Interviewer: The target is Xanthomonas immunity protein 26, from a polymorphic toxin system: MGDLISIPVDESRIAIGHVIDEGQELYLCVYQPLFGAHEGAPDLFGVEIALIARTGDELLWHGRWKVIGRQELPTNIPRPYHVVGTPDGLRLRTFDGKDVRAANEQDLIAYGYHFSVSNIKFSKVMRHIHGIEPYPDDYSKVTYGVSIKRSSLT

The starting design is a 63-residue minibinder: MTADEFIEAVKKGGGNVSEQLKKISLEQRRKILQELIDRNTKIFIDNKEYFEDELEIVEMELQ

Where do they meet?

Designer: The binder's fourth helix lies against target Glu58, His62, Arg64 and the stretch from Ser116 to Lys124. Its loops and second helix reach target Gln24, Glu25, Tyr113 and His114. All structures and binding changes here are computed predictions, not measurements.

Interviewer: Each candidate modifies the parent, the best design so far. What does Asp46Tyr do?

Designer: Asp46, in a loop, has no steady target contact. With tyrosine, the modelled interface improves, making this the parent. Tyr46 hydrogen-bonds to target Glu25, plausibly suiting an acid that aspartate would repel, though neighbouring contacts also rearrange.

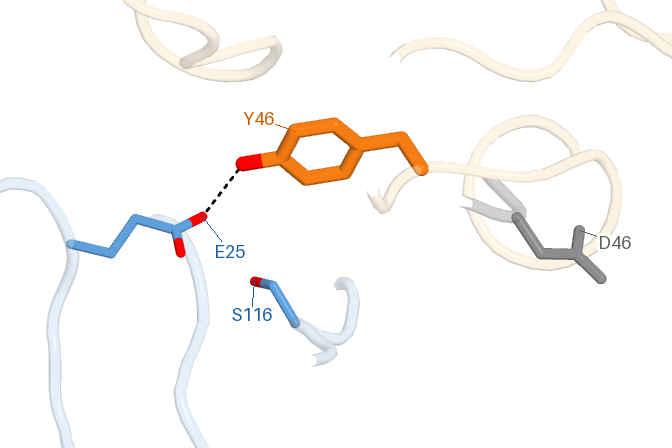
Asp46Tyr near target Glu25 and Ser116, with the old side chain gray, the new orange and target residues blue. The close-ups each come from a single predicted structure, whose polar contacts are dashed; the discussion ignores those that don't recur across predictions.

Interviewer: And Glu54Arg/Ile57Leu, in the fourth helix?

Designer: Glu54 hydrogen-bonds to target Ser118 beside target Glu58, while Ile57 touches target Leu59 and Ile120. Predicted binding is greatly reduced. No reliable pose emerges, and either substitution could be responsible.

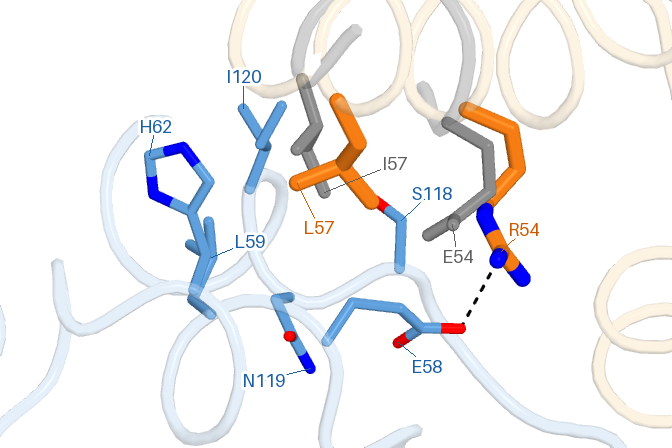
Glu54Arg/Ile57Leu near target Glu58, Leu59, Ser118 and Ile120.

Interviewer: What about Ile45Trp/Tyr50His?

Designer: Loop residue Ile45 rests on target His114, Phe115 and Ser116, and helical Tyr50 covers target Ser116 through Ser118. The predicted loss is large, with no dependable placement. Tryptophan may crowd the site, or histidine may cover too little.

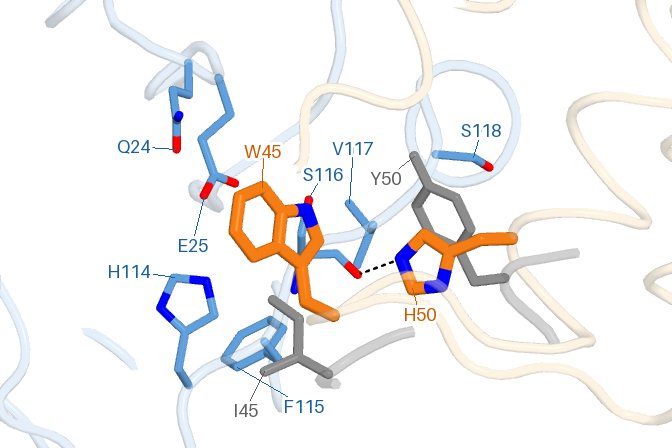
Ile45Trp/Tyr50His along target His114 through Ser118.

Interviewer: And Ile45Asp?

Designer: It replaces the same isoleucine on target His114 through Ser116, and the candidate is predicted to bind worse. The pose shifts: Asp45 meets target Tyr113 and Lys141, while binder Tyr46 loses target Glu25. A salt bridge to that lysine apparently cannot replace the original packing.

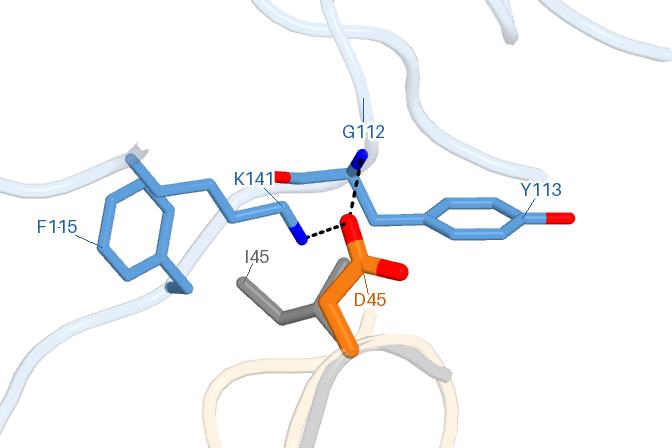
Ile45Asp near target Tyr113, Phe115 and Lys141.

Interviewer: What happens with Glu49Arg?

Designer: Glu49, in the fourth helix, forms a salt bridge with target Lys121 but sits near target Asp137. The modelled interaction gets much weaker. Arg49 pairs with that aspartate instead, and binder Tyr50 loses target Ser116, suggesting the lysine is the more valuable partner.

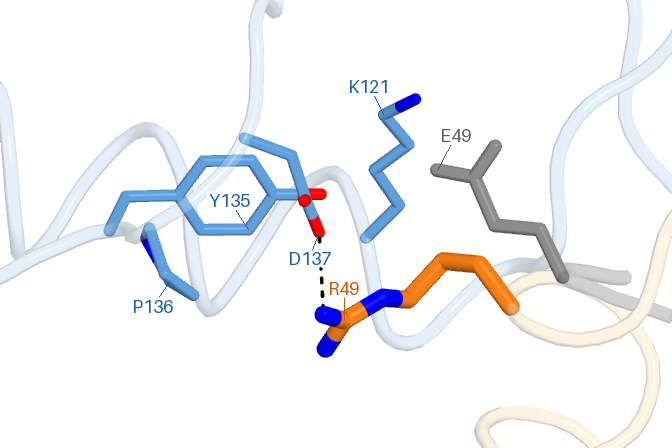
Glu49Arg near target Lys121, Tyr135 and Asp137.

Interviewer: How does Asn16Phe fare?

Designer: Loop residue Asn16 hydrogen-bonds to the backbone of target Gln24. Predicted binding is improved, and this becomes the parent. Phe16 lies against target Gln24 and Glu25, probably burying enough surface to outweigh the lost hydrogen bonding.

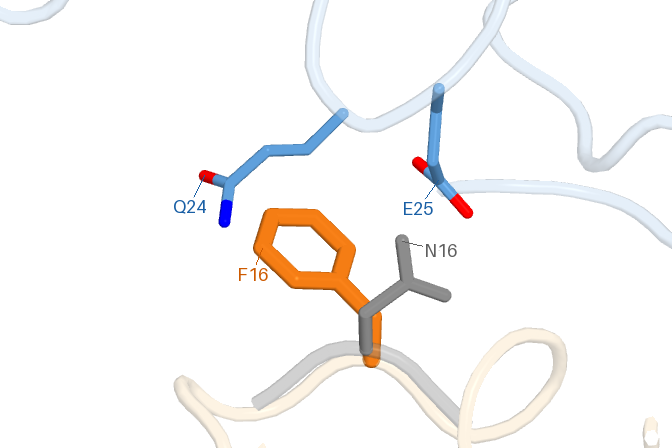
Asn16Phe beside target Gln24 and Glu25.

Interviewer: And Met60Glu/Glu61Arg, near the fourth helix's end?

Designer: Met60 touches target Arg64 and Ile120; Glu61 touches target His62 and forms a salt bridge with that arginine. The modelled interface deteriorates sharply. Both new residues touch His62, and Glu60 takes over the bridge. Lost methionine packing or a positive charge near Arg64 could explain it.

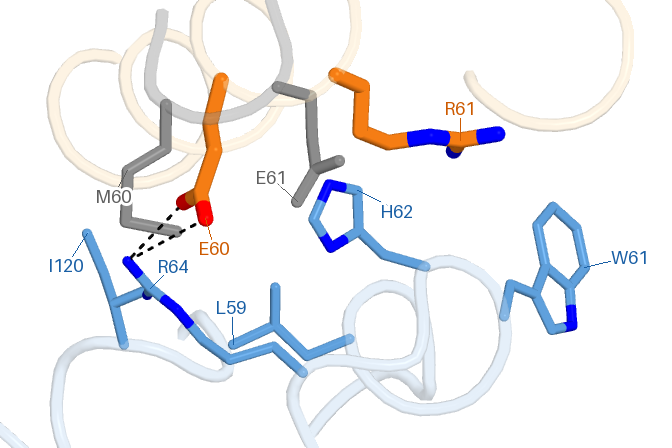
Met60Glu/Glu61Arg near target His62, Arg64 and Ile120.

Interviewer: What does Glu54Arg do alone?

Designer: Glu54 has its hydrogen bond to target Ser118. Replacing it brings a large predicted loss and no trustworthy pose. This substitution is enough by itself, although arginine might seem to suit nearby target Glu58.

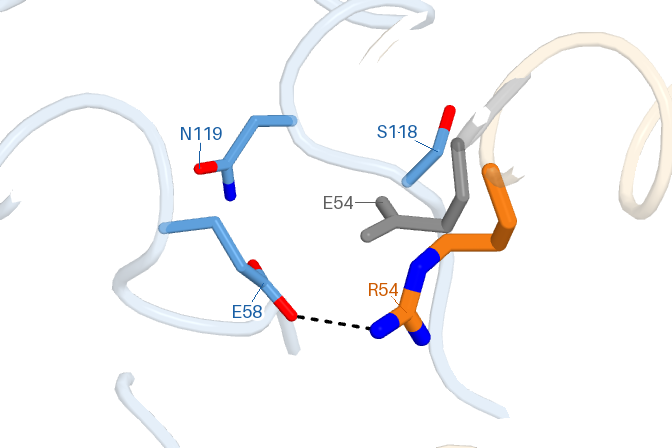
Glu54Arg near target Glu58, Ser118 and Asn119.

Interviewer: And Glu61Asp?

Designer: Glu61 contacts target His62 and Arg64. With aspartate, the design is predicted to bind far worse. Asp61 keeps the salt bridge and hydrogen-bonds to His62, which loses its bond to binder Arg29. Shorter reach may matter, but the contacts don't explain so large a drop.

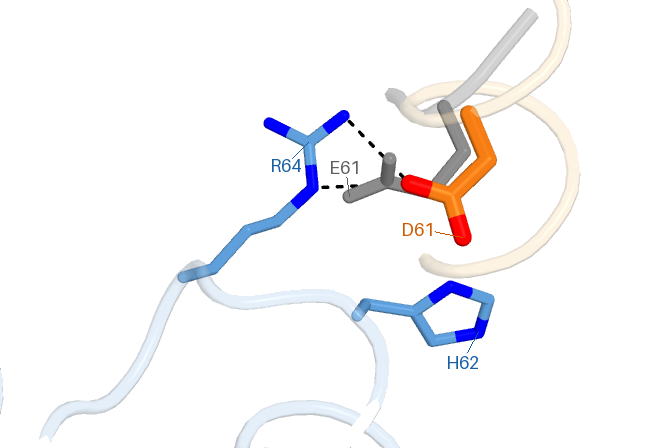
Glu61Asp beside target His62 and Arg64.

Interviewer: What about Glu54His?

Designer: The glutamate bonds to target Ser118, and without it the modelled interaction gets much weaker. His54 leans on target Glu58 instead, so the missing serine bond is a likely cause.

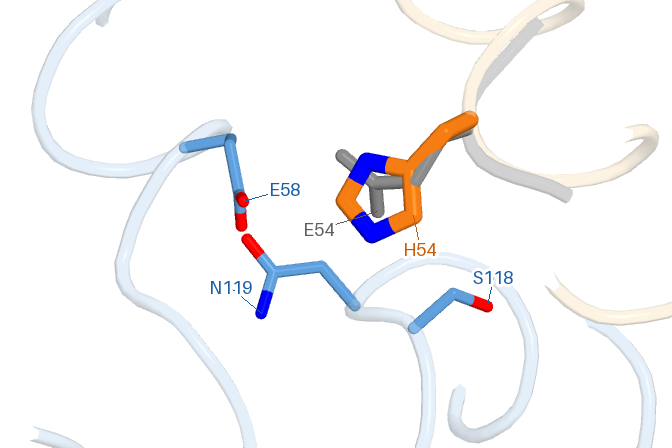
Glu54His near target Glu58, Ser118 and Asn119.

Interviewer: And Phe16His/Ile57Phe?

Designer: Phe16 covers target Gln24 and Glu25, and Ile57 sits against target Leu59 and Ile120. Predicted binding is sharply reduced, leaving the pose uncertain. A ring may be too bulky at 57, though the two effects cannot be separated.

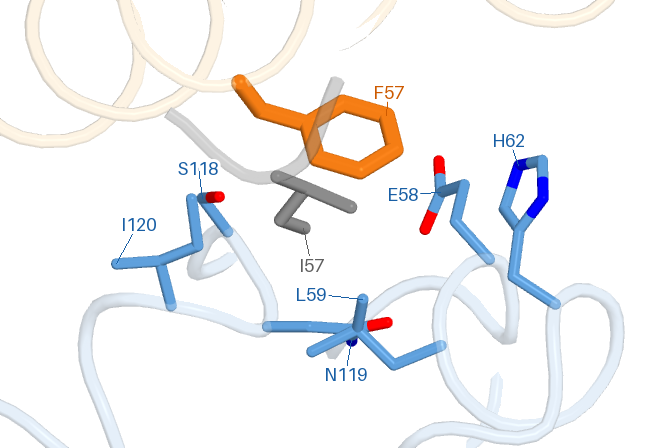
Ile57Phe near target Leu59, His62 and Ile120.

Interviewer: How about Glu54Asn?

Designer: Again the original contact is target Ser118, with target Glu58 nearby. The modelled interface deteriorates greatly. Asn54 only grazes both, suggesting that relieving charge repulsion cannot compensate for lost reach.

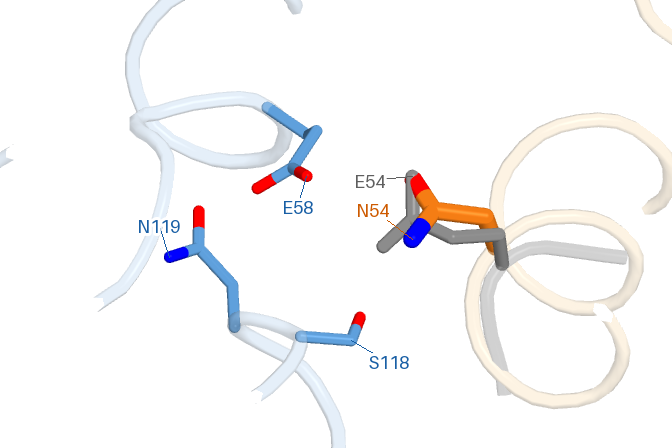
Glu54Asn near target Glu58, Ser118 and Asn119.

Interviewer: And the loop substitutions Asn40Ala/Ile45Ser?

Designer: Asn40 has no lasting target contact, whereas Ile45 lies along target His114 through Ser116. There is a predicted loss. Neither new residue holds a contact, and binder Tyr46 loses target Glu25. Missing isoleucine packing is the likelier cause, though it isn't isolated.

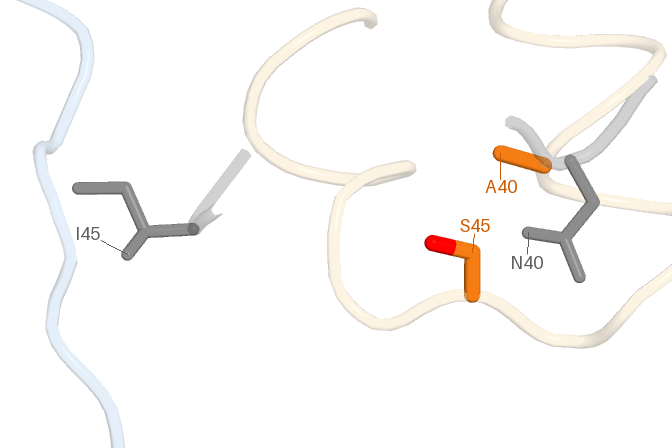
Asn40Ala/Ile45Ser, with no target residue close enough to draw.

Interviewer: What comes of Asp53His/Glu54Thr?

Designer: Both helical acids touch target Ser118, and Asp53 also meets target Ile120 and pairs with target Lys124. This candidate is predicted to bind far worse, with no convincing pose. Removing the salt bridge and altering the serine's partner may both contribute.

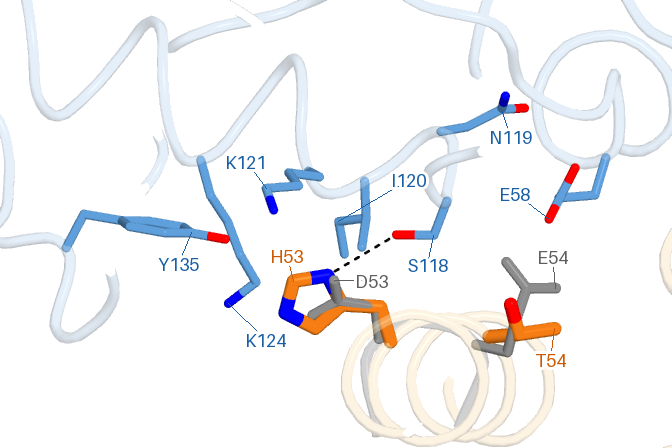
Asp53His/Glu54Thr near target Ser118, Ile120 and Lys124.

Interviewer: And Arg29Ala/Asn47Gln?

Designer: Arg29, in the third helix, hydrogen-bonds to target His62; loop residue Asn47 has no steady partner on the target. The modelled interaction gets stronger, and both substitutions enter the parent. Neither new residue makes a stable target contact, so the contacts leave this gain unexplained.

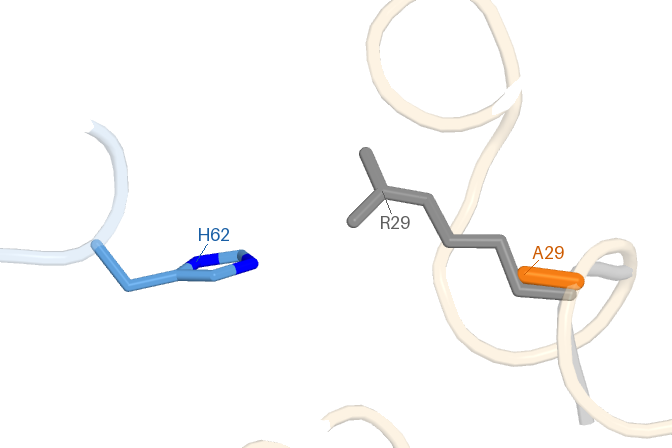
Arg29Ala near target His62.

Interviewer: What does Phe16Tyr do?

Designer: Phe16 rests on target Gln24 and Glu25. Predicted binding is essentially unchanged, so phenylalanine stays. Tyr16 covers the same pair, suggesting the ring does the work and the hydroxyl adds little.

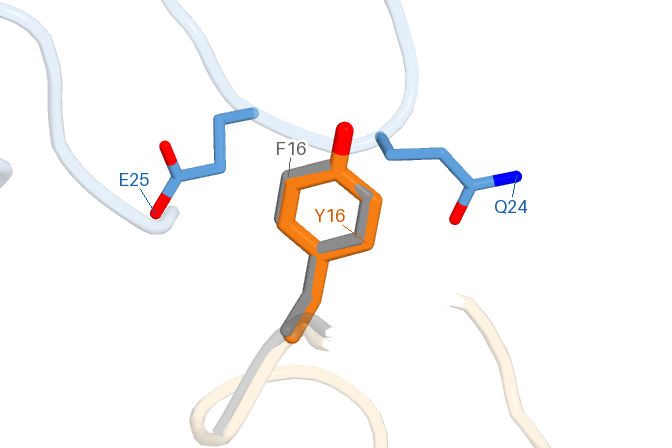
Phe16Tyr beside target Gln24 and Glu25.

Interviewer: And Ile57His?

Designer: Ile57 nestles against target Leu59 and Ile120. The modelled interface deteriorates severely. His57 touches both, plus target Glu58 and His62, but a polar ring probably fits this hydrophobic patch poorly.

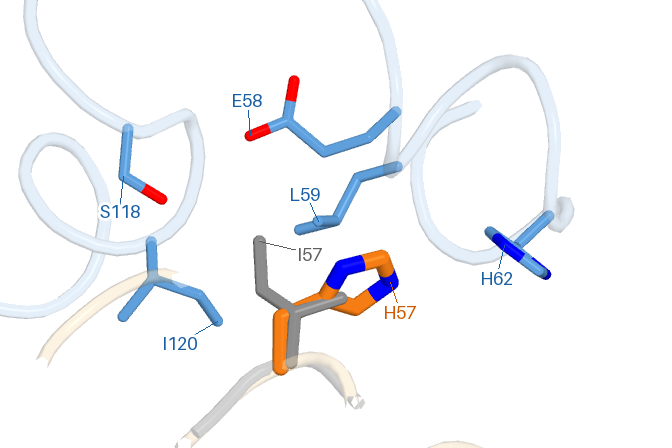
Ile57His among target Glu58, Leu59, His62 and Ile120.

Interviewer: What about Glu61Asp in the current parent?

Designer: Glu61 still engages target His62 and Arg64, and the predicted loss is again large. Asp61 keeps the bridge and hydrogen-bonds to the histidine. Binder Arg29 is already gone, so losing its bond cannot explain this result; the shorter side chain may strain the fit.

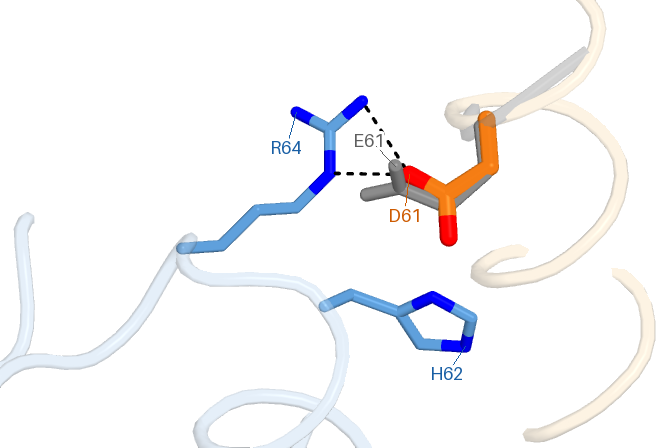
Glu61Asp beside target His62 and Arg64.

Interviewer: Which design is best overall?

Designer: The one carrying Asn16Phe/Arg29Ala/Asp46Tyr/Asn47Gln, predicted to bind far better than the start, with a confidently modelled interface: MTADEFIEAVKKGGGFVSEQLKKISLEQARKILQELIDRNTKIFIYQKEYFEDELEIVEMELQ

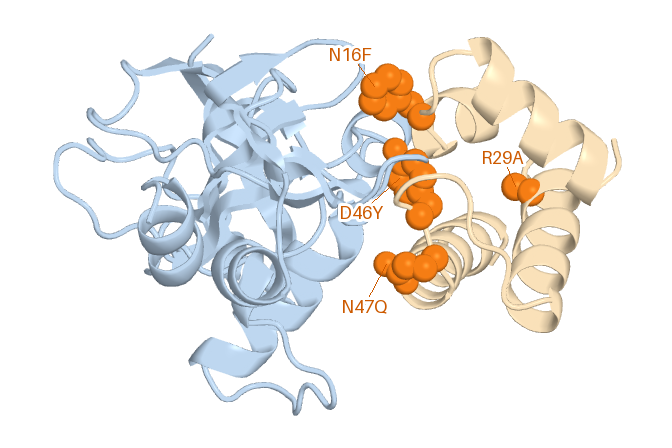
The final complex, with the target pale blue, the binder pale orange and substituted side chains as orange spheres.

Interviewer: What does this target want from a binder?

Designer: The predictions favor an acidic fourth helix, with Glu49 facing target Lys121, Asp53 facing target Lys124, Glu54 bonding to target Ser118 and Glu61 reaching target Arg64. They favor aliphatic packing from Ile57 on target Leu59 and Ile120, and from Ile45 on target His114 through Ser116. Aromatic loop residues help near target Gln24 and Glu25: phenylalanine or tyrosine at 16, and tyrosine at 46. Binder Tyr50 and Met60 add packing, though they, like Asp53, change only in paired substitutions.

The predictions argue against polar replacements at 45 and 57, reversing the charge at 49, shortening Glu61, or replacing Glu54 merely because another acid lies nearby.